An arginine on one helix of a phage tail protein puts a positive charge into a site otherwise rich in leucine and methionine side chains. That protein, possibly just one domain of it, is the target here, and the binder is a nanobody. No affinity measurements support what follows: the structures and outcomes are all predictions.

Target sequence: MKLRDKILNVQDIRAEKLEVPEWGVEVLVKALKGSQRAELLQNNINAKTGEMNLKTLYTELVIASTCDPETQEPVFASSDRDTLAEKSGAVLERIAQLAMRLSGLTQNAVDGMAKN

Starting nanobody: QVQLVESGGGVVQAGGSLRLSCAASGSNIRINEWAWYRQAPGNVRRLVAAISSGTGVTNYEDSVRGRFTISRDNAENTVSLQMNSLKPEDTAIYYCNVFILIPAREIFKLSWGQGTQVTVSS

A model of the two together, with the target as the first chain:
């Protein structure tokens, strides 16, 4: 196999396994691709204010990023949004914060101030 | 309110370089992340590069990795995008974007620049 073909066939998307004891499962959290990130943000933002509710963002991040660790396939679909929104906020936040970190969407202002 | 001003766009021949800059101003701004997006004619706006304000962690679209470099200057409240080895497919309007977490209001806020045109001729 030529080096070019090996490189083009490898997946370089950041991913991390996460235990979710509240749900009795382990999930794989994948970084959002650039197109997924742009679409998620644009479709869920208030066009007048530029603002998005944290709970809404966390729910959308969980749908977009959560995969089965064995099959690597997405666990949730958009039709699951309302059901997921009723789940524990703490669990949704934990998954979403990992997805944000992997995707480059971090809580930088608070962390940066603490380290400085 | 955060106000963003982009600069550095223009016309360049393939293989050339450009450096985009974006400056943020406004009262009590606490930027969590800077990003550059681009929108080619007939296409949706797509992420090009992002950088965490606090940690400096970067994320790049696959097609620009190794050619573009995002950097920020927290003291000046600016972000830059160094674009090398430009190709005609890089032609687009480039938008500066900031992502702000406001925990007390339980929201995220996004702000966009007006965009700067980059045209790469063959």

Numbering runs sequentially along each chain, without an antibody scheme. Every substitution is in the nanobody. Each variant is made from, and compared with, the best design so far, called the incumbent.

Problem. Val57 in CDR2 grazes target Arg14, and Arg105 in CDR3 forms a salt bridge with target Glu51. What happens to predicted affinity with Val57 to Leu and Arg105 to Lys?

Solution. Predicted affinity falls, and the model cannot place the variant reliably. Lysine keeps the charge but may not reproduce arginine's reach and hydrogen-bonding geometry, though neither substitution is tested alone.

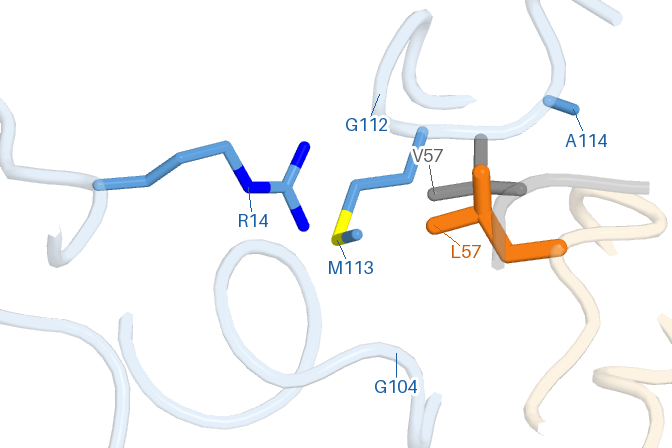
Val57 to Leu near target Arg14 and Gly104, with the old side chain gray, the new one orange and target residues blue. In every panel, a dashed line is a polar contact in that particular model; only those that persist from model to model count as bonds in the text.

Problem. Asn32 in CDR1 brushes target Thr106, Gln107 and Asn108, while Ile107 in CDR3 rests against target Glu51 and Met52. Is the variant with Asn32 to Leu and Ile107 to Val predicted to bind worse than the incumbent?

Solution. No, they are comparable, and the incumbent stays. Val107 keeps isoleucine's partners, and Leu32 lightly touches target Leu105 and Thr106. The nanobody shifts: its Phe99 gains target Leu41, while its framework residues Tyr37 and Leu47 lose their packing around target Arg37. These changes may cancel.

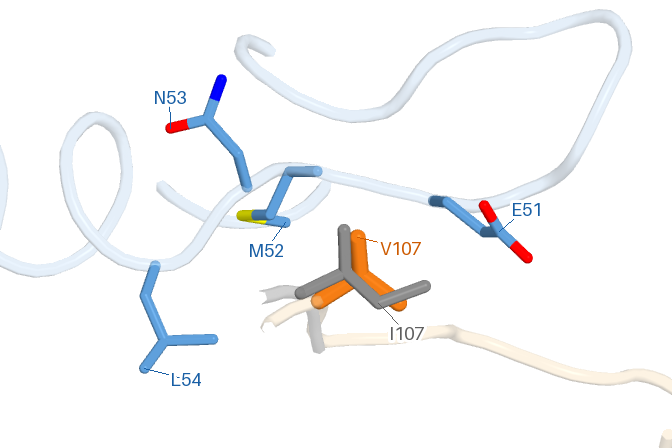
Ile107 to Val beside target Glu51 and Met52.

Problem. Next to Ile107, Phe108 lies against target Leu57 and makes a backbone hydrogen bond with target Met52. Are Ile107 to Arg and Phe108 to Tyr a predicted help, a hindrance or neither?

Solution. A hindrance, with no dependable model of the complex. Both add polar groups to a largely hydrophobic contact, which may be costly.

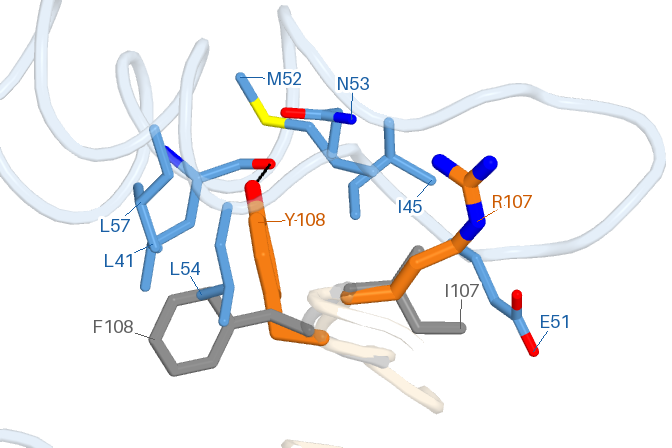
Ile107 to Arg and Phe108 to Tyr near target Glu51, Met52 and Leu57.

Problem. In CDR2, Ser53 has no lasting contact, and Asn59 hydrogen-bonds to the backbone of target Ser103. How do Ser53 to Asp and Asn59 to Thr rate for predicted binding?

Solution. Neutral, most likely, so neither is kept. Asp53 skims target Asn108, and Thr59 only grazes target Ser103 and Gly104. The lost hydrogen bond appears dispensable here.

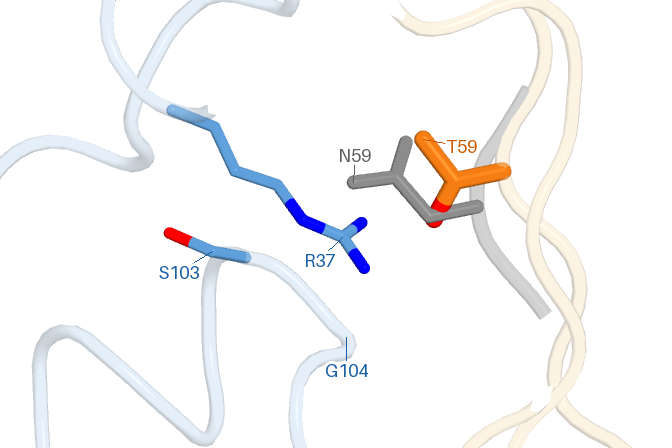
Asn59 to Thr beside target Ser103 and Gly104.

Problem. Ser53 sits free of the target, and Arg105 pairs with target Glu51. What is the expected outcome of Ser53 to Asp with Arg105 to Leu?

Solution. Probably diminished binding, and the placement becomes uncertain. Asp53 is tolerated in the previous variant, so suspicion falls on Leu105 in the nanobody, which cannot form the salt bridge.

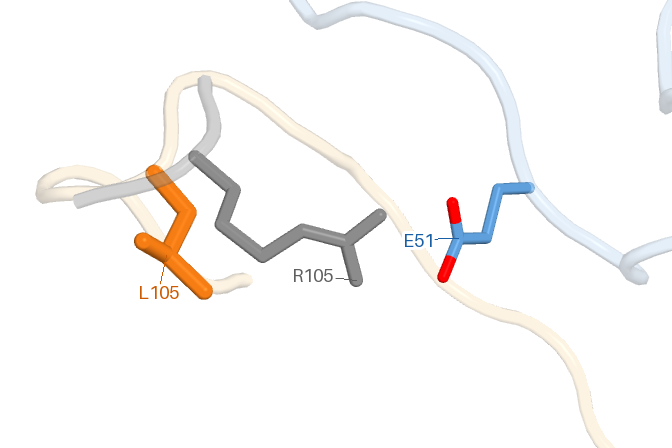
Arg105 to Leu beside target Glu51.

Problem. In CDR2, Ala50 just reaches target Arg37, and Ser52 brushes target Thr106 and Asn108. What happens to predicted affinity with Ala50 to Gly and Ser52 to Arg?

Solution. It falls, and no trustworthy arrangement emerges. Glycine may loosen the nanobody's strand, or arginine may fit poorly, but such faint original contacts do not settle it.

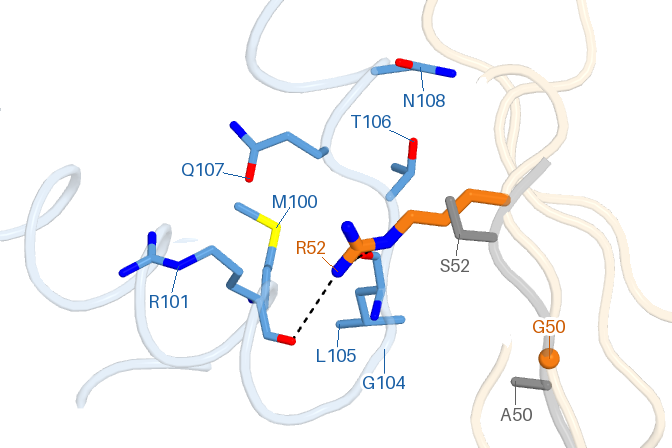
Ala50 to Gly and Ser52 to Arg near target Gly104, Thr106 and Asn108.

Problem. Gly54 in CDR2 grazes target Asn108, and Leu101 in CDR3 sits against target Leu54 and Gln107. Is the variant with Gly54 to Arg and Leu101 to Ile predicted to bind worse?

Solution. Yes, worse, and its position is unresolved. Replacing glycine restricts a loop, and isoleucine branches closer to the backbone than leucine, so either could disturb the fit.

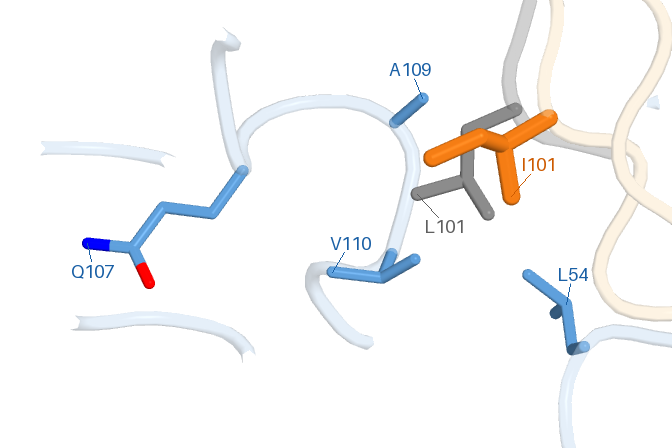
Leu101 to Ile near target Leu54 and Gln107.

Problem. In CDR1, Arg30 skims target Ala109, Val110 and Met113. Glu33 forms a salt bridge with target Arg37, and both touches target Leu105 and hydrogen-bonds to its backbone. Do Arg30 to Ser and Glu33 to Met help predicted binding, hinder it or neither?

Solution. They hinder it, leaving no reliable complex. Methionine cannot replace the carboxylate's polar interactions, a plausible cause, although Ser30 may contribute.

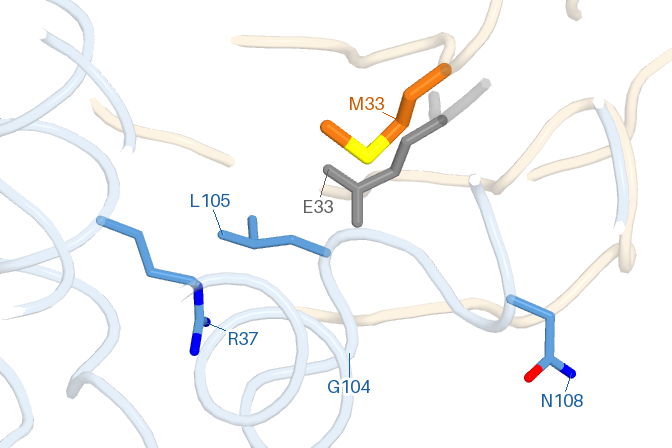
Glu33 to Met near target Arg37 and Leu105.

Problem. In CDR3, Phe99 leans on target Leu105, and Glu106 shares a backbone hydrogen bond with target Leu54. How do Phe99 to Met and Glu106 to Val rate in the prediction?

Solution. Harmful, most likely, with the docking left in doubt. Valine can still make a backbone bond, so the cause may be altered loop shape or the loss of the rigid aromatic ring.

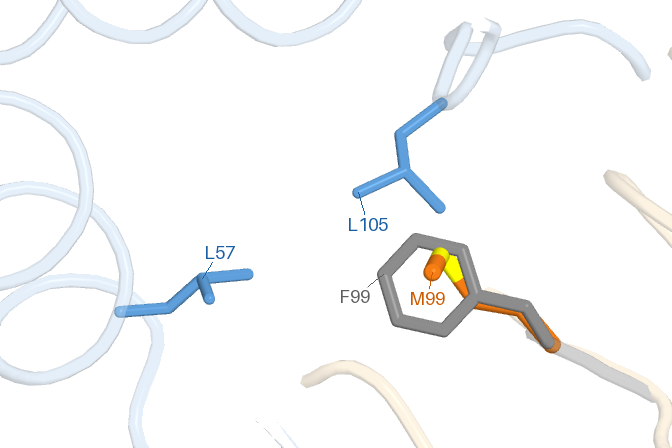
Phe99 to Met, laid onto the incumbent's pose, near target Leu57 and Leu105.

Problem. Asn32 lightly touches target Thr106 through Asn108, and Thr55 in CDR2 has no steady partner. What is the expected outcome of Asn32 to Leu with Thr55 to Asp?

Solution. Probably improved binding, and this variant becomes the incumbent. Asp55 forms a salt bridge with target Arg14, and Leu32 grazes target Leu105 and Thr106. As in the earlier Leu32 variant, the nanobody shifts, trading framework contacts for Phe99 against target Leu41. Its Ser52 also touches target Gly104 and hydrogen-bonds to that backbone. Since the earlier variant is neutral, the new charge pair is the likelier source of the gain.

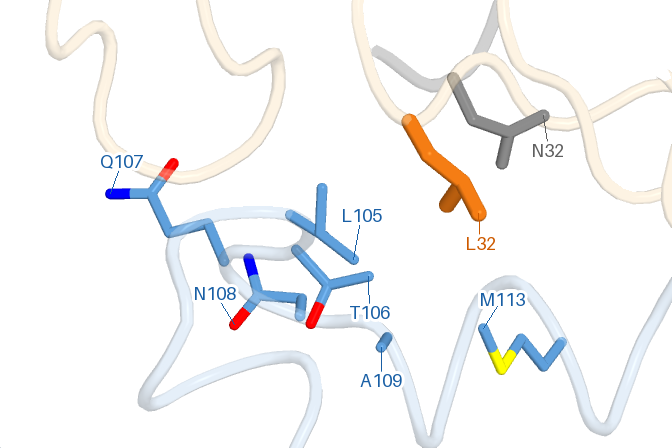
Asn32 to Leu near target Leu105, Thr106 and Gln107.

Problem. Phe99 now contacts target Leu41 and Leu105, while Leu101 only brushes target Leu54. What happens to predicted affinity with Phe99 to Asp and Leu101 to Tyr?

Solution. It falls sharply, and the model finds no convincing placement. Burying a carboxylate between leucines should be expensive, and the bulkier tyrosine may add crowding.

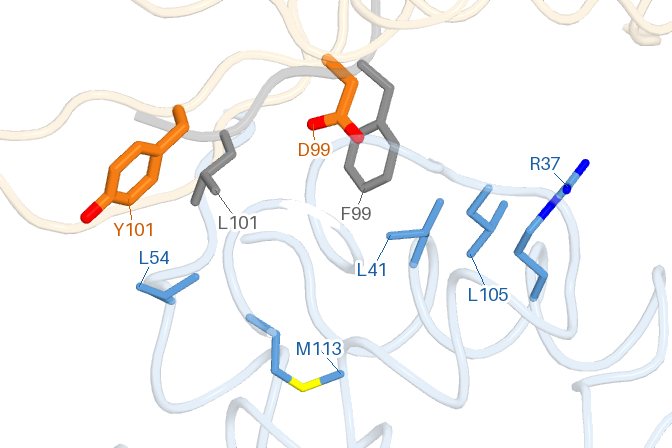
Phe99 to Asp and Leu101 to Tyr near target Leu41, Leu54 and Leu105.

Problem. Ser52 bonds to target Gly104. Phe108, besides its backbone bond, now nestles among target Leu54, Leu57, Tyr58 and Met100. Is the variant with Ser52 to Asp and Phe108 to Leu predicted to bind worse?

Solution. Yes, worse. Asp52 bonds instead to the backbone of target Gly112. Leu108 keeps the backbone bond but packs only against target Met52 and Leu57. The nanobody moves, and its Glu33 loses the salt bridge to target Arg37. Both that loss and the reduced hydrophobic coverage could matter.

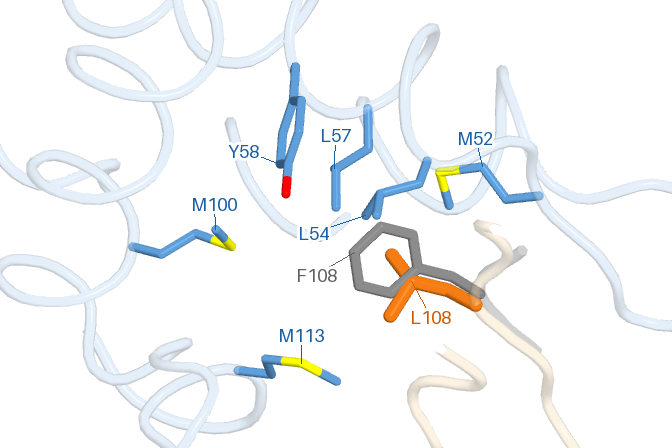
Phe108 to Leu near target Met52, Leu54, Leu57, Tyr58 and Met100.

Problem. Ser52 rests on target Gly104, and Val57 now has no steady contact. Are Ser52 to Lys and Val57 to Leu a predicted help, a hindrance or neither?

Solution. A help, and both are carried forward. Lys52 lies against target Gly104 and hydrogen-bonds to the backbone of target Ser103. The nanobody resettles, and its Gly54 and Asp55 make backbone bonds with target Gly104. Its Leu57 has no lasting partner, so lysine seems the likelier contributor. Charge alone is probably not the explanation, given the earlier Arg52 variant.

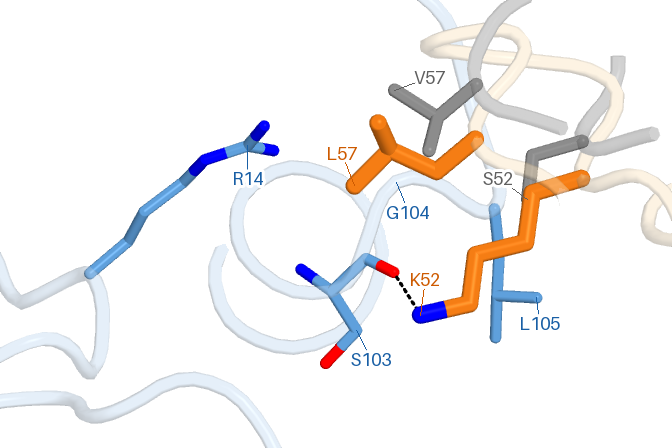
Ser52 to Lys and Val57 to Leu near target Arg14, Ser103 and Gly104.

Problem. Arg30 now lacks a steady partner, while Lys109 in CDR3 lies along target Glu51 and forms a salt bridge with it. How do Arg30 to Ser and Lys109 to Met rate for predicted binding?

Solution. Very harmful, most likely, and no reliable pose remains. Methionine keeps a long side chain but drops the charge that suits Glu51. Ser30 appears in both this and an earlier losing variant, however, so it cannot be cleared.

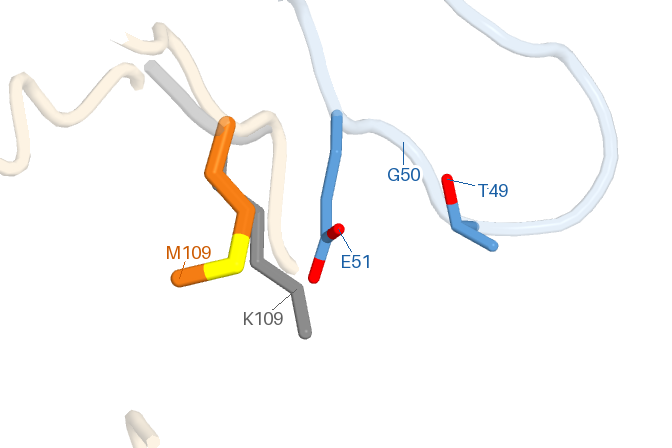
Lys109 to Met, laid onto the incumbent's pose, near target Gly50 and Glu51.

Problem. In CDR3, Pro103 makes no lasting contact, while Leu110 rests on target Ile45 and shares a backbone bond with target Gly50. What is the expected outcome of Pro103 to Leu with Leu110 to Ile?

Solution. Probably much improved binding, making this the incumbent. Ile110 keeps the same partners, and Leu103 merely grazes target Leu54. The nanobody's Phe99 gains target Arg37, and its Lys52 gains target Leu105 while nearing the like charge of Arg37. Its Phe108 leaves target Leu54, Tyr58 and Met100. These contacts hardly explain so large a gain. Removing proline may relax the loop, or isoleucine may favor an extended backbone.

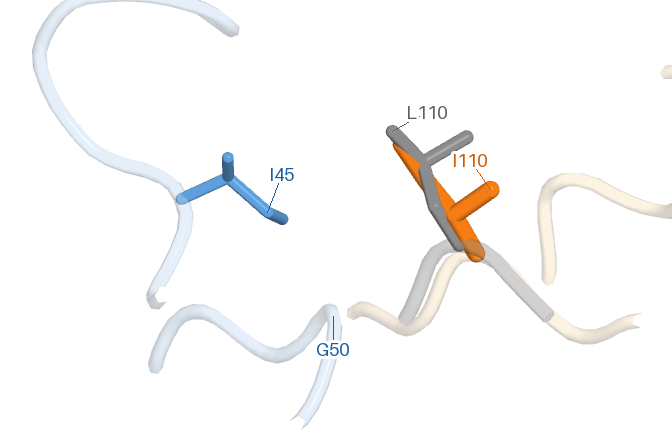
Leu110 to Ile beside target Ile45 and Gly50.

Problem. Arg30 now brushes target Gln97 and Thr106, and Ser53 skims target Gly104, Leu105 and Gln107. What happens to predicted affinity with Arg30 to Pro and Ser53 to Gly?

Solution. It falls steeply. Pro30 grazes target Asn116, and Gly53 stays lightly against target Gly104 and Leu105. The nanobody's Lys52 leaves target Leu105 and Arg37, and its Phe108 swaps target Leu41 for its former partners. Both substitutions alter backbone flexibility, which may undo the preceding rearrangement.

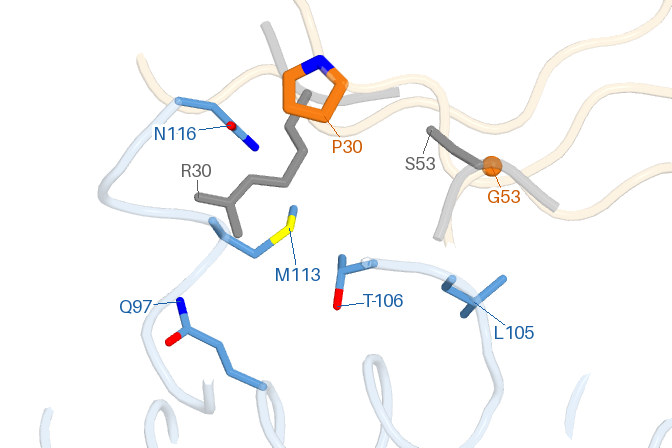
Arg30 to Pro and Ser53 to Gly near target Gln97, Leu105, Thr106 and Asn116.

Problem. Arg30 touches the target only lightly, whereas Gly54 has a backbone bond with target Gly104. Is the variant with Arg30 to Tyr and Gly54 to Ser predicted to bind worse?

Solution. Yes, far worse. Tyr30 settles on target Ala109, and the shifted nanobody gains some packing elsewhere. But Ser54 and Asp55 both lack their backbone bonds to target Gly104, and Lys52 leaves target Leu105. This close approach may need glycine, though Tyr30 could also drive the shift.

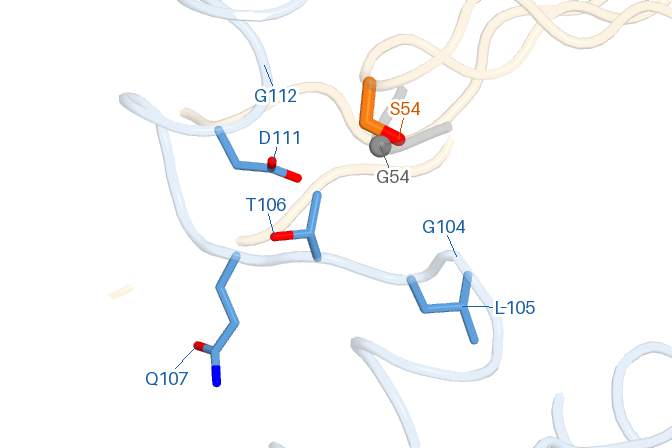
Gly54 to Ser near target Gly104, Asp111 and Gly112.

Problem. Ile107 lies against target Glu51, and Ile110 contacts target Ile45 and Gly50. Are Ile107 to Asn and Ile110 to Phe a predicted help, a hindrance or neither?

Solution. A large hindrance, with no credible placement. Asparagine gives up hydrophobic surface, and phenylalanine may be too bulky where leucine and isoleucine fit.

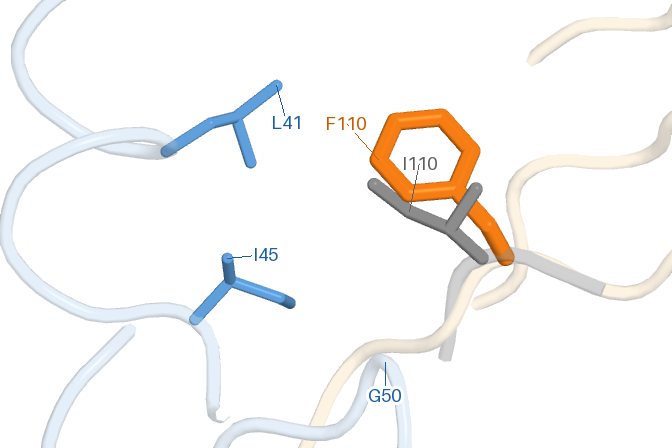
Ile110 to Phe, laid onto the incumbent's pose, near target Leu41, Ile45 and Gly50.

The best design overall carries Asn32 to Leu, Ser52 to Lys, Thr55 to Asp, Val57 to Leu, Pro103 to Leu and Leu110 to Ile. It is predicted to bind far better than the start, with a confidently modelled interface.

Final nanobody: QVQLVESGGGVVQAGGSLRLSCAASGSNIRILEWAWYRQAPGNVRRLVAAIKSGDGLTNYEDSVRGRFTISRDNAENTVSLQMNSLKPEDTAIYYCNVFILILAREIFKISWGQGTQVTVSS

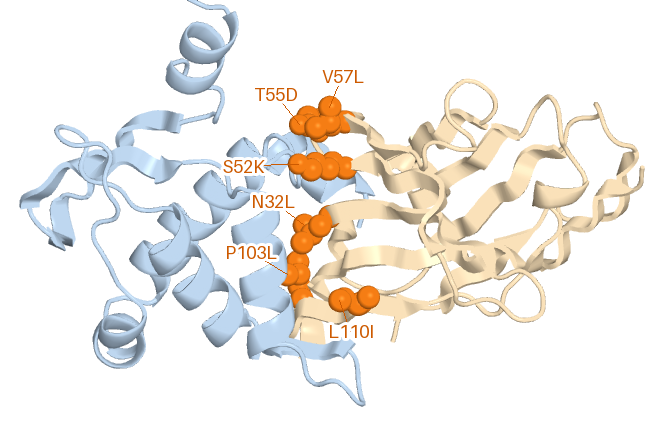
The whole final complex, with the target pale blue, the nanobody pale orange and side chains that differ from the start as orange spheres.

The predictions favor a CDR3 that pairs its backbone with target Gly50, Met52 and Leu54, while Arg105 and Lys109 meet target Glu51. They favor aromatic rings at nanobody positions 99 and 108, against the hydrophobic surface around target Leu41, and branched aliphatic side chains at 107 and 110. Leu32 covers target Met100 and Leu105, and leucine at nanobody position 103 accompanies the large gain despite little contact.

Target Arg37 and Arg14 are best met by acids, Glu33 and Asp55, while Lys52 and Gly54 hold CDR2 close to the backbone of target Ser103 and Gly104. The predictions discourage removing the salt bridges, putting polar groups into the hydrophobic contacts, enlarging positions 54 or 110, and replacing Arg30, modest as its contacts are. Because substitutions come in pairs, each single-position preference remains an inference.